# Editing a nanobody against a Clostridium perfringens regulator

The target is a helix-turn-helix transcriptional regulator from Clostridium perfringens, or possibly one domain of it.

Target sequence: MKNSPIKLRRLNKSMEVEEVAKLLGIKKEAMYKLECGLRKVTVPIAVKLSKIYKCSIEDICKDFGIDTKVNWDIWEE

Starting nanobody, numbered sequentially along its chain, as is the target: QVQLVESGGGLVQAGGSLRLSCAASGATSNLIQMTWFRQAPGKEREFVAAVSWSDGSTTYLPSVKGRFTISRDNAKNTVYLQMSSLKPEDTAVYYCGGEQRDPRNPLYTAFYWGQGTQVTVSS

Folding the sequences together gives this model.
């Protein structure tokens, strides 16, 4: 129901759920679950989405709420 | 199954106003939201605004917030985009989108597009 960031990326590309699911090699149901947050994204899927939507993998991770930054300050001591 | 027809586009001077309409017809039961997108020449399509059919909540692209207002008339299955303080960068084809829930499986939705209406803002 909500327009999650990853759902908006698909809509901005004028792509249907079935079309993206086919490109990812997953079922339509799994694609809907990814977009609504009922299914966690995997690294292989995130990489494919970055290519399909022509954006960085970091952008895709951010859309799924995944923090890709490493806090190196914790390790300096 | 759902037809969307936009209207109200045109040529307007910077600082001016326009009101776009999008009428949904056909099999319109289970509509859950209506949206506006836009696409300027040489640019990617971008989300502009959405209104939820269930609770009337709205969402806006930050650059249009405070200048554009999306509203709905549920009795007519129509959504409006009131655009004010228009700028040349608002020039684009504006597309109406409609999302309809599958009554047998609420996870599944279908998304329908209108043909678009041209908005041109002259300086």
């Amino acid at each position: 129901m909500k327009n999650s960031p990853i759902k908006l990326r698909r809509l901005n590309k004028s792509m249907e759920v079935e079309e993206v699911a086919k490109l990812l090699g997953i079922k339509k149901e799994a694609m809907y679950k990814l977009e609504c947050g009922l299914r966690k994204v995997t690294v292989p899927i995130a990489v494919k989405l970055s290519k399909i939507y022509k954006c960085s993998i970091e952008d895709i991770c951010k859309d799924f709420g995944i923090d890709t930054k490493v806090n190196w300050d914790i390790w300096e001591e | 199954q759902v037809q969307l027809v936009e209207s109200g586009g045109g040529l307007v001077q910077a600082g001016g106003s326009l009101r776009l309409s999008c009428a949904a017809s056909g099999a319109t039961s289970n509509l859950i939201q209506m949206t506006w997108f836009r696409q300027a020449p040489g640019k990617e399509r971008e989300f502009v605004a959405a209104v939820s059919w269930s609770d009337g909540s709205t969402t806006y692209l930050p650059s249009v917030k405070g200048r554009f207002t999306i509203s709905r008339d549920n009795a007519k299955n129509t959504v409006y985009l009131q655009m004010s303080s228009l700028k040349p960068e608002d020039t684009a084809v504006y597309y109406c989108g409609g999302e309809q829930r599958d009554p047998r499986n609420p996870l599944y939705t279908a998304f329908y597009w209108g043909q678009g209406t041209q908005v041109t803002v002259s300086s």

Every structure and every verdict on binding here comes from computation, not measurement.

## 1. L107H

Q: The binder's Leu107, in CDR3, rests against Glu29, Tyr32 and Lys33 on a target helix. Is the binder with L107H predicted to be weaker or stronger than the starting design?

A: Weaker. The model cannot place this variant on the target with confidence, so there are no new contacts to read. A polar ring may be a poor substitute for leucine's greasy side chain here. The starting design remains the running best.

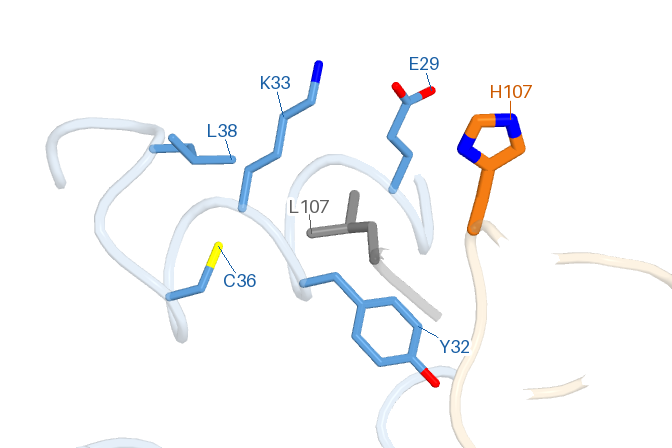
L107H laid onto the earlier design's pose near the target's Glu29, Tyr32 and Lys33, with the old side chain gray, the new one orange and target residues blue. The close-ups each come from a single predicted structure, whose polar contacts are dashed; the discussion ignores those that don't recur across predictions.

## 2. Q100K

Q: The binder's Gln100, also in CDR3, has no lasting contact with the target. Would the Q100K variant be a stronger or a weaker candidate in the predictions?

A: Far stronger, it seems. Lys100 doesn't settle against the target either, and the only addition is a contact between the binder's framework Arg45 and the target's Asn12. That hardly explains so large a gain, though an effect on CDR3's shape or charge is possible. Q100K is carried forward in the new running best.

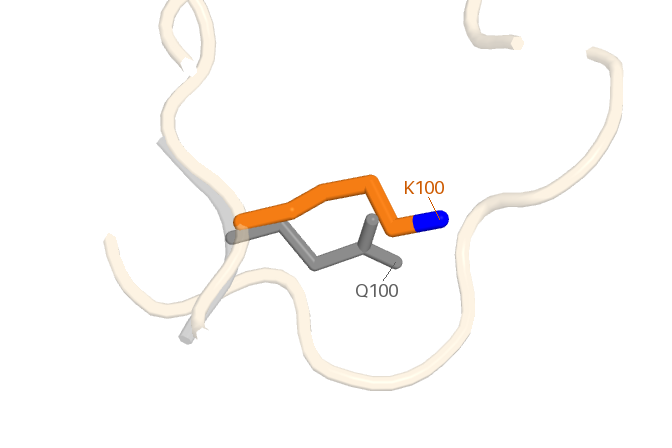
Close-up of Q100K, with no target residue near enough to be drawn.

## 3. L107F

Q: L107F puts an aromatic ring where the binder's leucine meets the target's Glu29, Tyr32 and Lys33. Is this variant likely to gain or lose predicted affinity?

A: Likely to lose a great deal. Phe107 keeps Tyr32 and Lys33, leaves Glu29 and reaches the target's Cys36 and Leu38. Touching more of the target doesn't guarantee a better fit, and the broad, rigid ring probably suits this spot less well than leucine does. Leu107 stays.

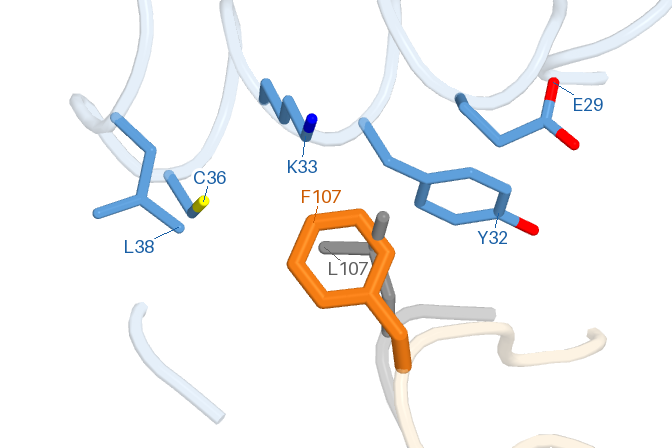
L107F beside the target's Glu29, Tyr32, Lys33, Cys36 and Leu38.

## 4. S52Y

Q: The binder's Ser52, in CDR2, makes no consistent contact with the target. Relative to the running best, is the S52Y variant modelled as a tighter or a looser binder?

A: Tighter. Tyr52 lies against Lys2 and Asn3 in the target's N-terminal loop and hydrogen-bonds to Asn3, including its backbone. Its CDR2 neighbors join in, with Asp55 forming a salt bridge and Ser57 a hydrogen bond to the target's Lys2. The large ring appears to span a gap that serine cannot. The running best now carries Q100K/S52Y.

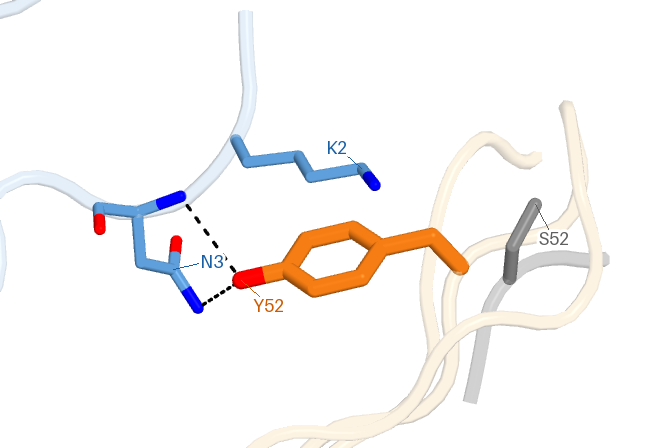
S52Y with the target's Lys2 and Asn3.

## 5. E99V

Q: The binder's Glu99, in CDR3, forms a salt bridge with Lys7 on a target helix. Is E99V bad news for predicted binding?

A: Yes, very bad news. No reliable binding arrangement emerges. Valine is short and uncharged, so it presumably leaves the lysine's positive charge without a partner. The edit is dropped.

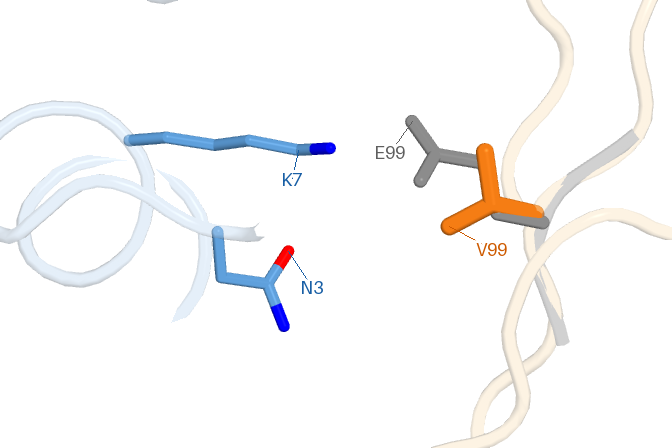
E99V laid onto the earlier design's pose, near the target's Asn3 and Lys7.

## 6. Y52F

Q: The binder's Tyr52 touches the target's Lys2 and Asn3 and hydrogen-bonds to the latter. Weaker or stronger in the model: the binder with Y52F, which removes the hydroxyl?

A: Neither. Phe52 gives up Asn3 but stays against Lys2, and the binder's Asp55 and Ser57 keep hold of that lysine. This suggests that the ring matters more than the hydrogen bonds. With nothing gained, Tyr52 stays.

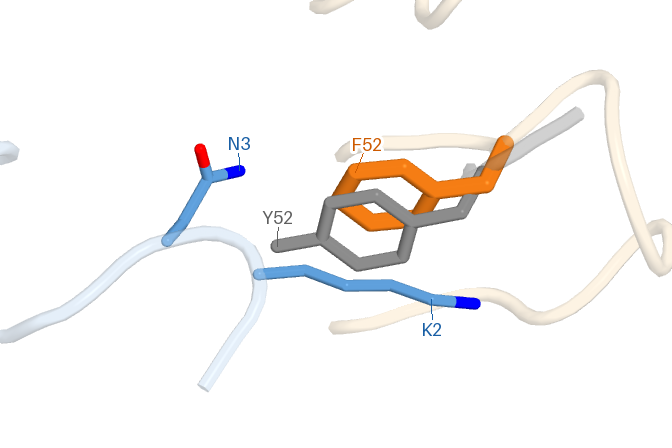
Y52F with the target's Lys2 and Asn3.

## 7. Y52P

Q: Y52P swaps the binder's tyrosine, which lies along the target's Lys2 and Asn3, for proline. Would this variant be a stronger or a weaker candidate, as computed?

A: Much weaker, it seems. Pro52 has no dependable contact with the target, and the links from the binder's Asp55 and Ser57 to Lys2 disappear too. Proline lacks the aromatic ring's reach, and its constrained backbone may also distort CDR2. The running best is unchanged.

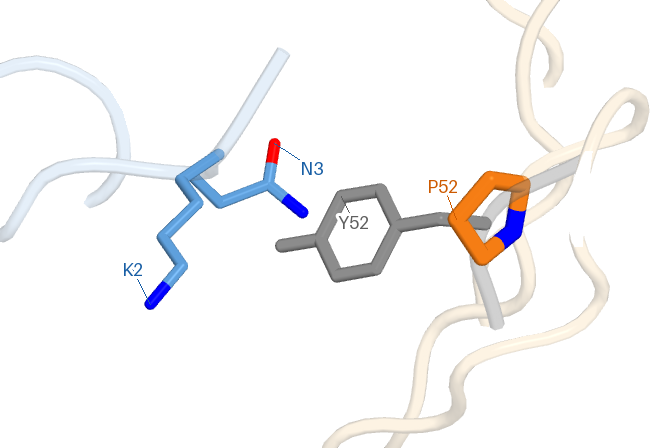
Y52P with the target's Lys2 and Asn3.

## 8. E99D

Q: E99D keeps the negative charge that the binder's Glu99 offers the target's Lys7, on a side chain one carbon shorter. Should we expect a gain or a loss of affinity?

A: A large loss is expected, even though Asp99 still makes the salt bridge. Other contacts shift. The binder's Thr35, Phe37 and Arg45 pick up the target's Asn3, Leu8 and Ser14, respectively, while its Tyr52 loses a hydrogen bond to Asn3 and its Leu107 leaves Glu29. Reaching the lysine with a shorter arm may pull the interface out of its preferred alignment. Glu99 stays.

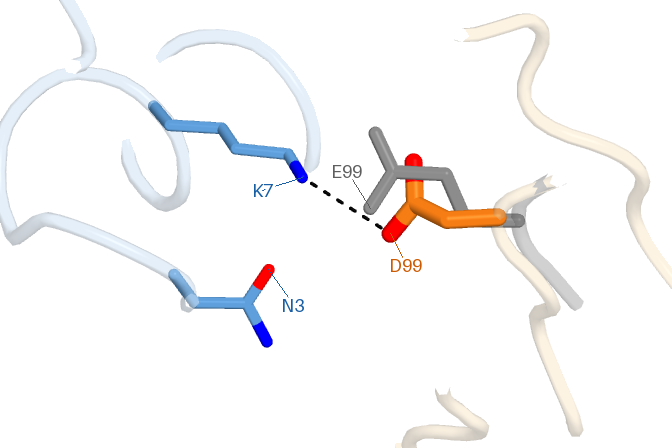
E99D with the target's Asn3 and Lys7.

## 9. T109I

Q: The binder's Thr109, in CDR3, hydrogen-bonds through its backbone to the target's Tyr32. Is the T109I variant predicted to bind more tightly or more loosely than the running best?

A: Far more loosely, and its position on the target becomes uncertain. Isoleucine has the same backbone groups, so the original contact doesn't explain the loss. Threonine's smaller size or its hydroxyl may help the loop hold its shape. The edit is set aside.

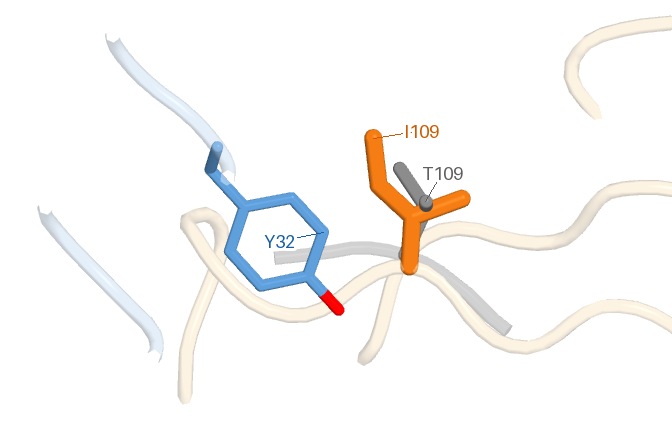
T109I laid onto the earlier design's pose, near the target's Tyr32.

## 10. Y108H

Q: The binder's Tyr108, in CDR3, leans on the target's helical Lys28, Glu29 and Tyr32. Does the model see Y108H as bad news for binding?

A: No, neither good nor bad. His108 touches the same residues and adds a hydrogen bond to Glu29. Elsewhere, the binder's Arg45 gains a hydrogen bond to the target's Ser14, while its Glu44 loses close packing with Lys13 and its Leu107 with Glu29. A smaller, polar ring seems to cover this patch adequately. The running best keeps Tyr108.

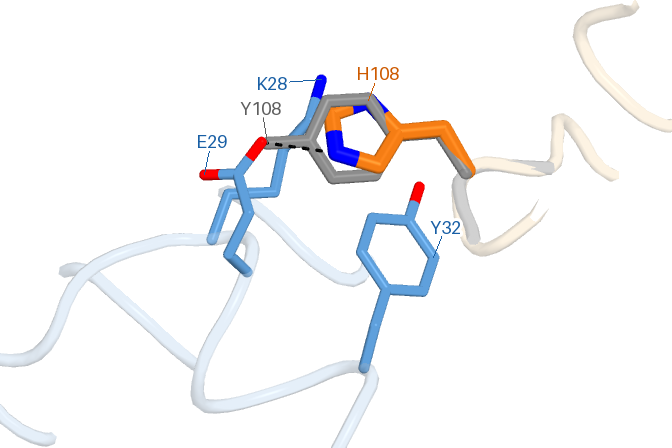
Y108H with the target's Lys28, Glu29 and Tyr32.

## 11. Y52I

Q: Y52I puts a branched, greasy side chain where the binder's tyrosine meets the target's Lys2 and Asn3. Weaker or stronger, by prediction?

A: Weaker. Ile52 still touches Lys2, but the binder's Asp55 and Ser57 let go of it, and framework Phe37 loses the target's Asn12. Phenylalanine does fine without Asn3, so the likelier problem is shape: a flat ring may hold the lysine in place better than a branched chain can. Tyr52 stays.

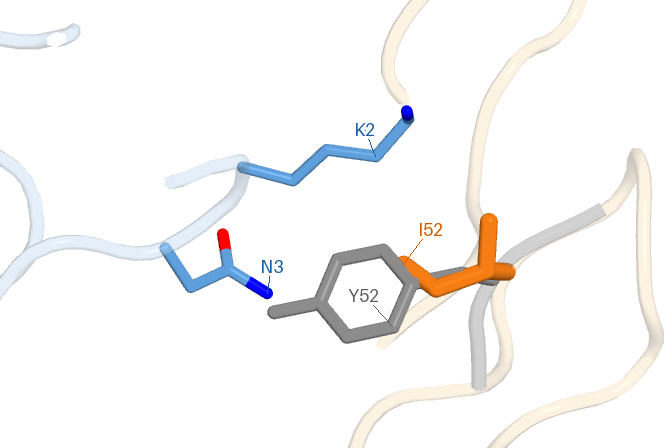
Y52I with the target's Lys2 and Asn3.

## 12. Q33E

Q: The binder's Gln33, in CDR1, hydrogen-bonds to the target's Asn3. Would the Q33E variant, similar in shape but negatively charged, be a stronger or a weaker predicted binder?

A: Far weaker, it seems, and the model finds no convincing way to dock it. Glutamate cannot donate a hydrogen bond as glutamine's amide can, and a charge may be costly to bury here, even with the target's Lys7 nearby. Gln33 is kept.

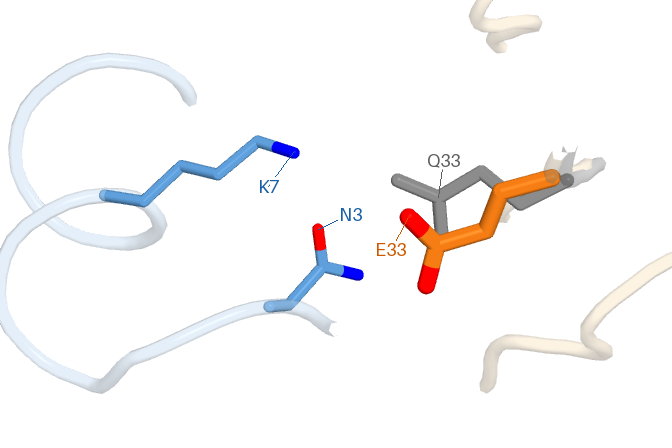
Q33E laid onto the earlier design's pose, near the target's Asn3 and Lys7.

## 13. Y52W

Q: Y52W enlarges the binder's ring that rests on the target's Lys2 and Asn3. Is computed affinity likely to rise or fall?

A: Likely neither; it holds in the model. Like phenylalanine, Trp52 lies against Lys2 without bonding to Asn3, and the neighboring CDR2 contacts survive. The position appears to favor an aromatic side chain without being fussy about which. The running best keeps its tyrosine.

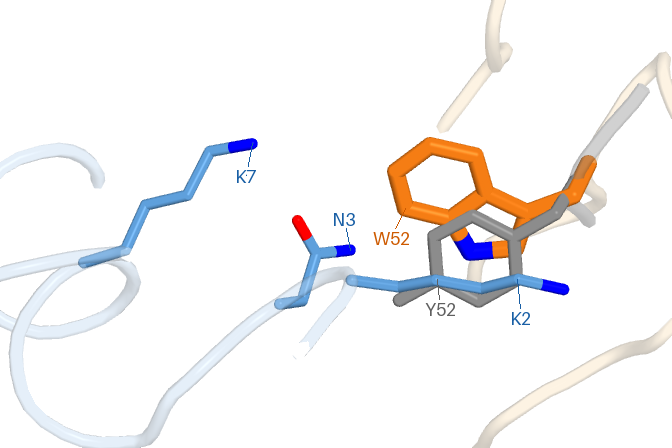
Y52W with the target's Lys2, Asn3 and Lys7.

## 14. Y108F

Q: Y108F takes the hydroxyl off the binder's Tyr108, which sits against the target's Lys28, Glu29 and Tyr32. Is the variant modelled as tighter or looser than the running best?

A: Neither; predicted affinity is about level. Phe108 makes the same contacts. Together with the histidine result, this suggests that the ring does the work and the hydroxyl is dispensable. The edit isn't carried forward.

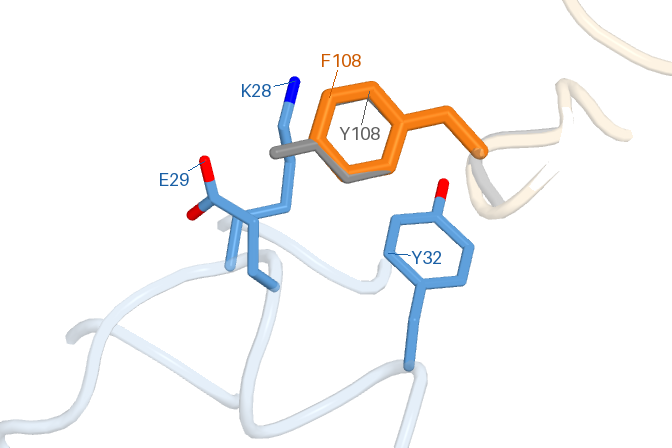
Y108F with the target's Lys28, Glu29 and Tyr32.

## 15. S57N

Q: The binder's Ser57, in CDR2, hydrogen-bonds to the target's Lys2. Is S57N bad news for the binding we expect?

A: No, the prediction is neither better nor worse. Asn57 only grazes Lys2, and the binder's Glu44 loses its close packing with the target's Lys13. The serine's bond probably adds little while the binder's Tyr52 and Asp55 still engage Lys2. Ser57 remains.

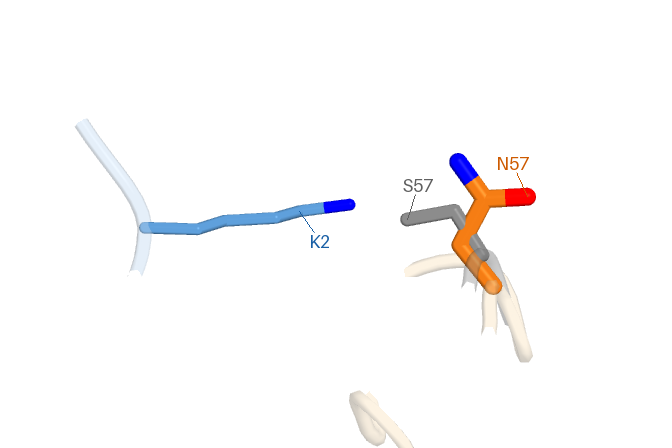
S57N with the target's Lys2.

## 16. E99W

Q: E99W replaces the binder's glutamate, the salt-bridge partner of the target's Lys7, with a large aromatic side chain. Is the predicted binding weaker or stronger?

A: Much weaker, with no trustworthy placement on the target. Tryptophan removes the charge and may crowd the site as well. Since valine and aspartate also fare badly, the position seems to need both glutamate's charge and its length. Glu99 stays.

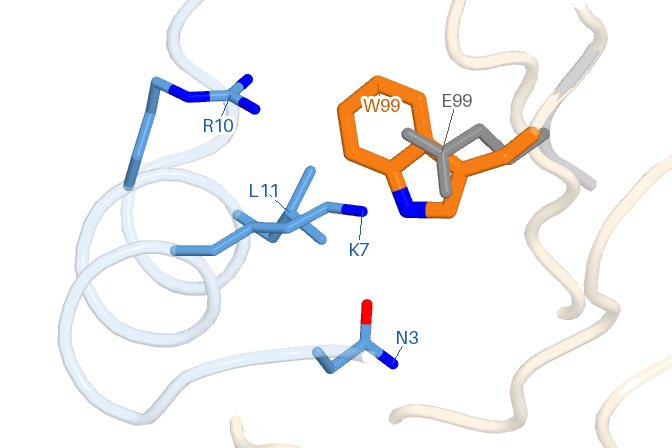
E99W laid onto the earlier design's pose, near the target's Asn3, Lys7, Arg10 and Leu11.

## 17. L107I

Q: L107I moves the branch point of the binder's side chain that contacts the target's Glu29, Tyr32 and Lys33. Would the model rate this variant a stronger or a weaker candidate?

A: Neither; it seems equivalent. Ile107 keeps Tyr32 and Lys33 and gives up Glu29 at no apparent cost. Losing Glu29 is therefore unlikely to be phenylalanine's main problem, and a compact aliphatic side chain looks like the requirement. The running best keeps Leu107.

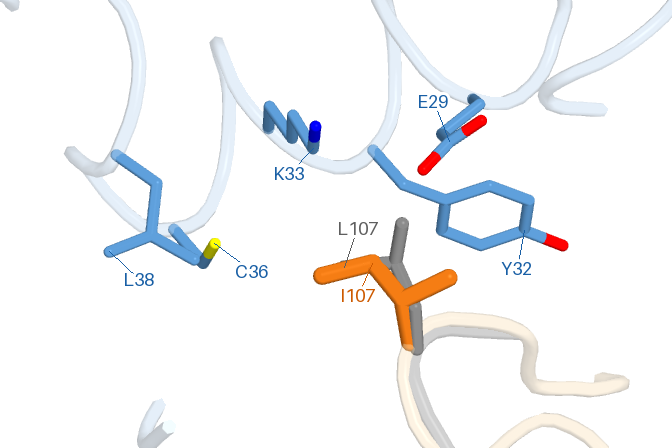
L107I beside the target's Glu29, Tyr32, Lys33, Cys36 and Leu38.

## 18. S57A

Q: S57A removes the hydroxyl of the binder's Ser57, which hydrogen-bonds to the target's Lys2. Is the variant likely to gain or lose affinity?

A: Likely neither; affinity is predicted to hold. Ala57 only brushes the lysine. As with asparagine, the hydrogen bond goes without a penalty, which suggests it is incidental. The running best is unchanged.

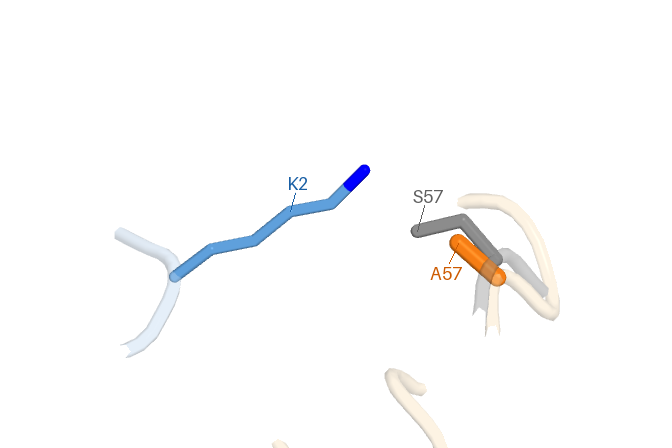
S57A with the target's Lys2.

## 19. L107R

Q: L107R brings a long, positive side chain to where the binder's leucine touches the target's Glu29, Tyr32 and Lys33. Against the running best, is the variant computed to be tighter or looser?

A: Looser. Arg107 lies against Glu29 and forms a salt bridge with it, but abandons Tyr32 and Lys33. The binder's Glu44 also loses close packing with the target's Lys13. The new charge pair apparently cannot repay the lost hydrophobic contact, and the positive Lys33 may repel arginine. Leu107 stays.

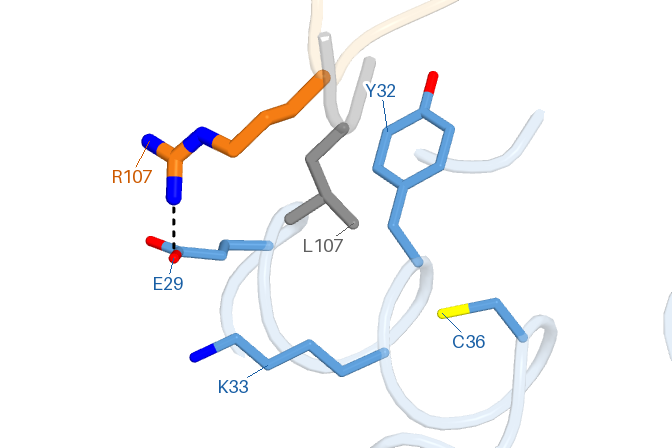
L107R beside the target's Glu29, Tyr32, Lys33 and Cys36.

## What this target wants from a binder

The best design overall is Q100K/S52Y. It is predicted to bind far better than the starting nanobody, although its modelled interface is only moderately certain.

Final sequence: QVQLVESGGGLVQAGGSLRLSCAASGATSNLIQMTWFRQAPGKEREFVAAVYWSDGSTTYLPSVKGRFTISRDNAKNTVYLQMSSLKPEDTAVYYCGGEKRDPRNPLYTAFYWGQGTQVTVSS

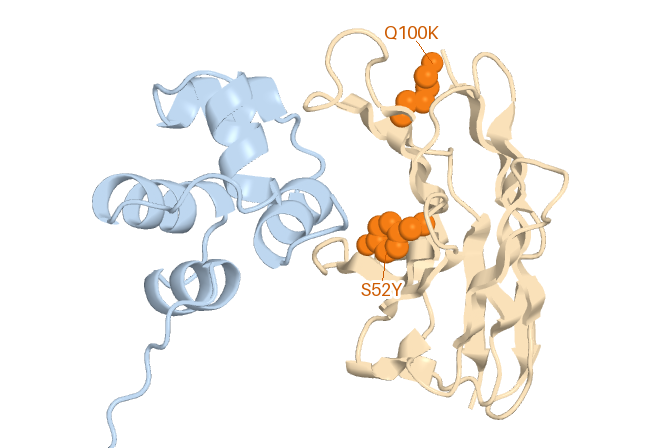
The whole final complex, with the target pale blue, the binder pale orange and the side chains changed from the start as orange spheres.

Near the target's N-terminus, the predictions favor an aromatic ring at binder position 52 against Lys2, with tyrosine, phenylalanine and tryptophan doing about equally well. They also favor the binder's neutral Gln33 facing Asn3 and its full-length Glu99 facing Lys7. Position 57 is forgiving, accepting serine, asparagine or alanine.

Around the target's Tyr32, they favor leucine or isoleucine at binder position 107, threonine at 109, and a ring at 108, where tyrosine, phenylalanine and histidine all serve. The binder's Lys100 brings the largest predicted gain, for reasons the contacts don't reveal.

The binder's Phe37, Phe47 and Phe111 cover the target's Leu8, Leu11 and Asn12 between them. Its Glu44 pairs with Lys13, its Arg45 touches Asn12 and its Asp55 pairs with Lys2. None of these is edited, so their importance is untested.

The predictions argue against glutamate at binder position 33, proline or isoleucine at 52, a shorter or uncharged side chain at 99, rings or arginine at 107, and isoleucine at 109. At these positions they seem to reward a side chain of suitable shape and chemistry more than one that simply adds contacts.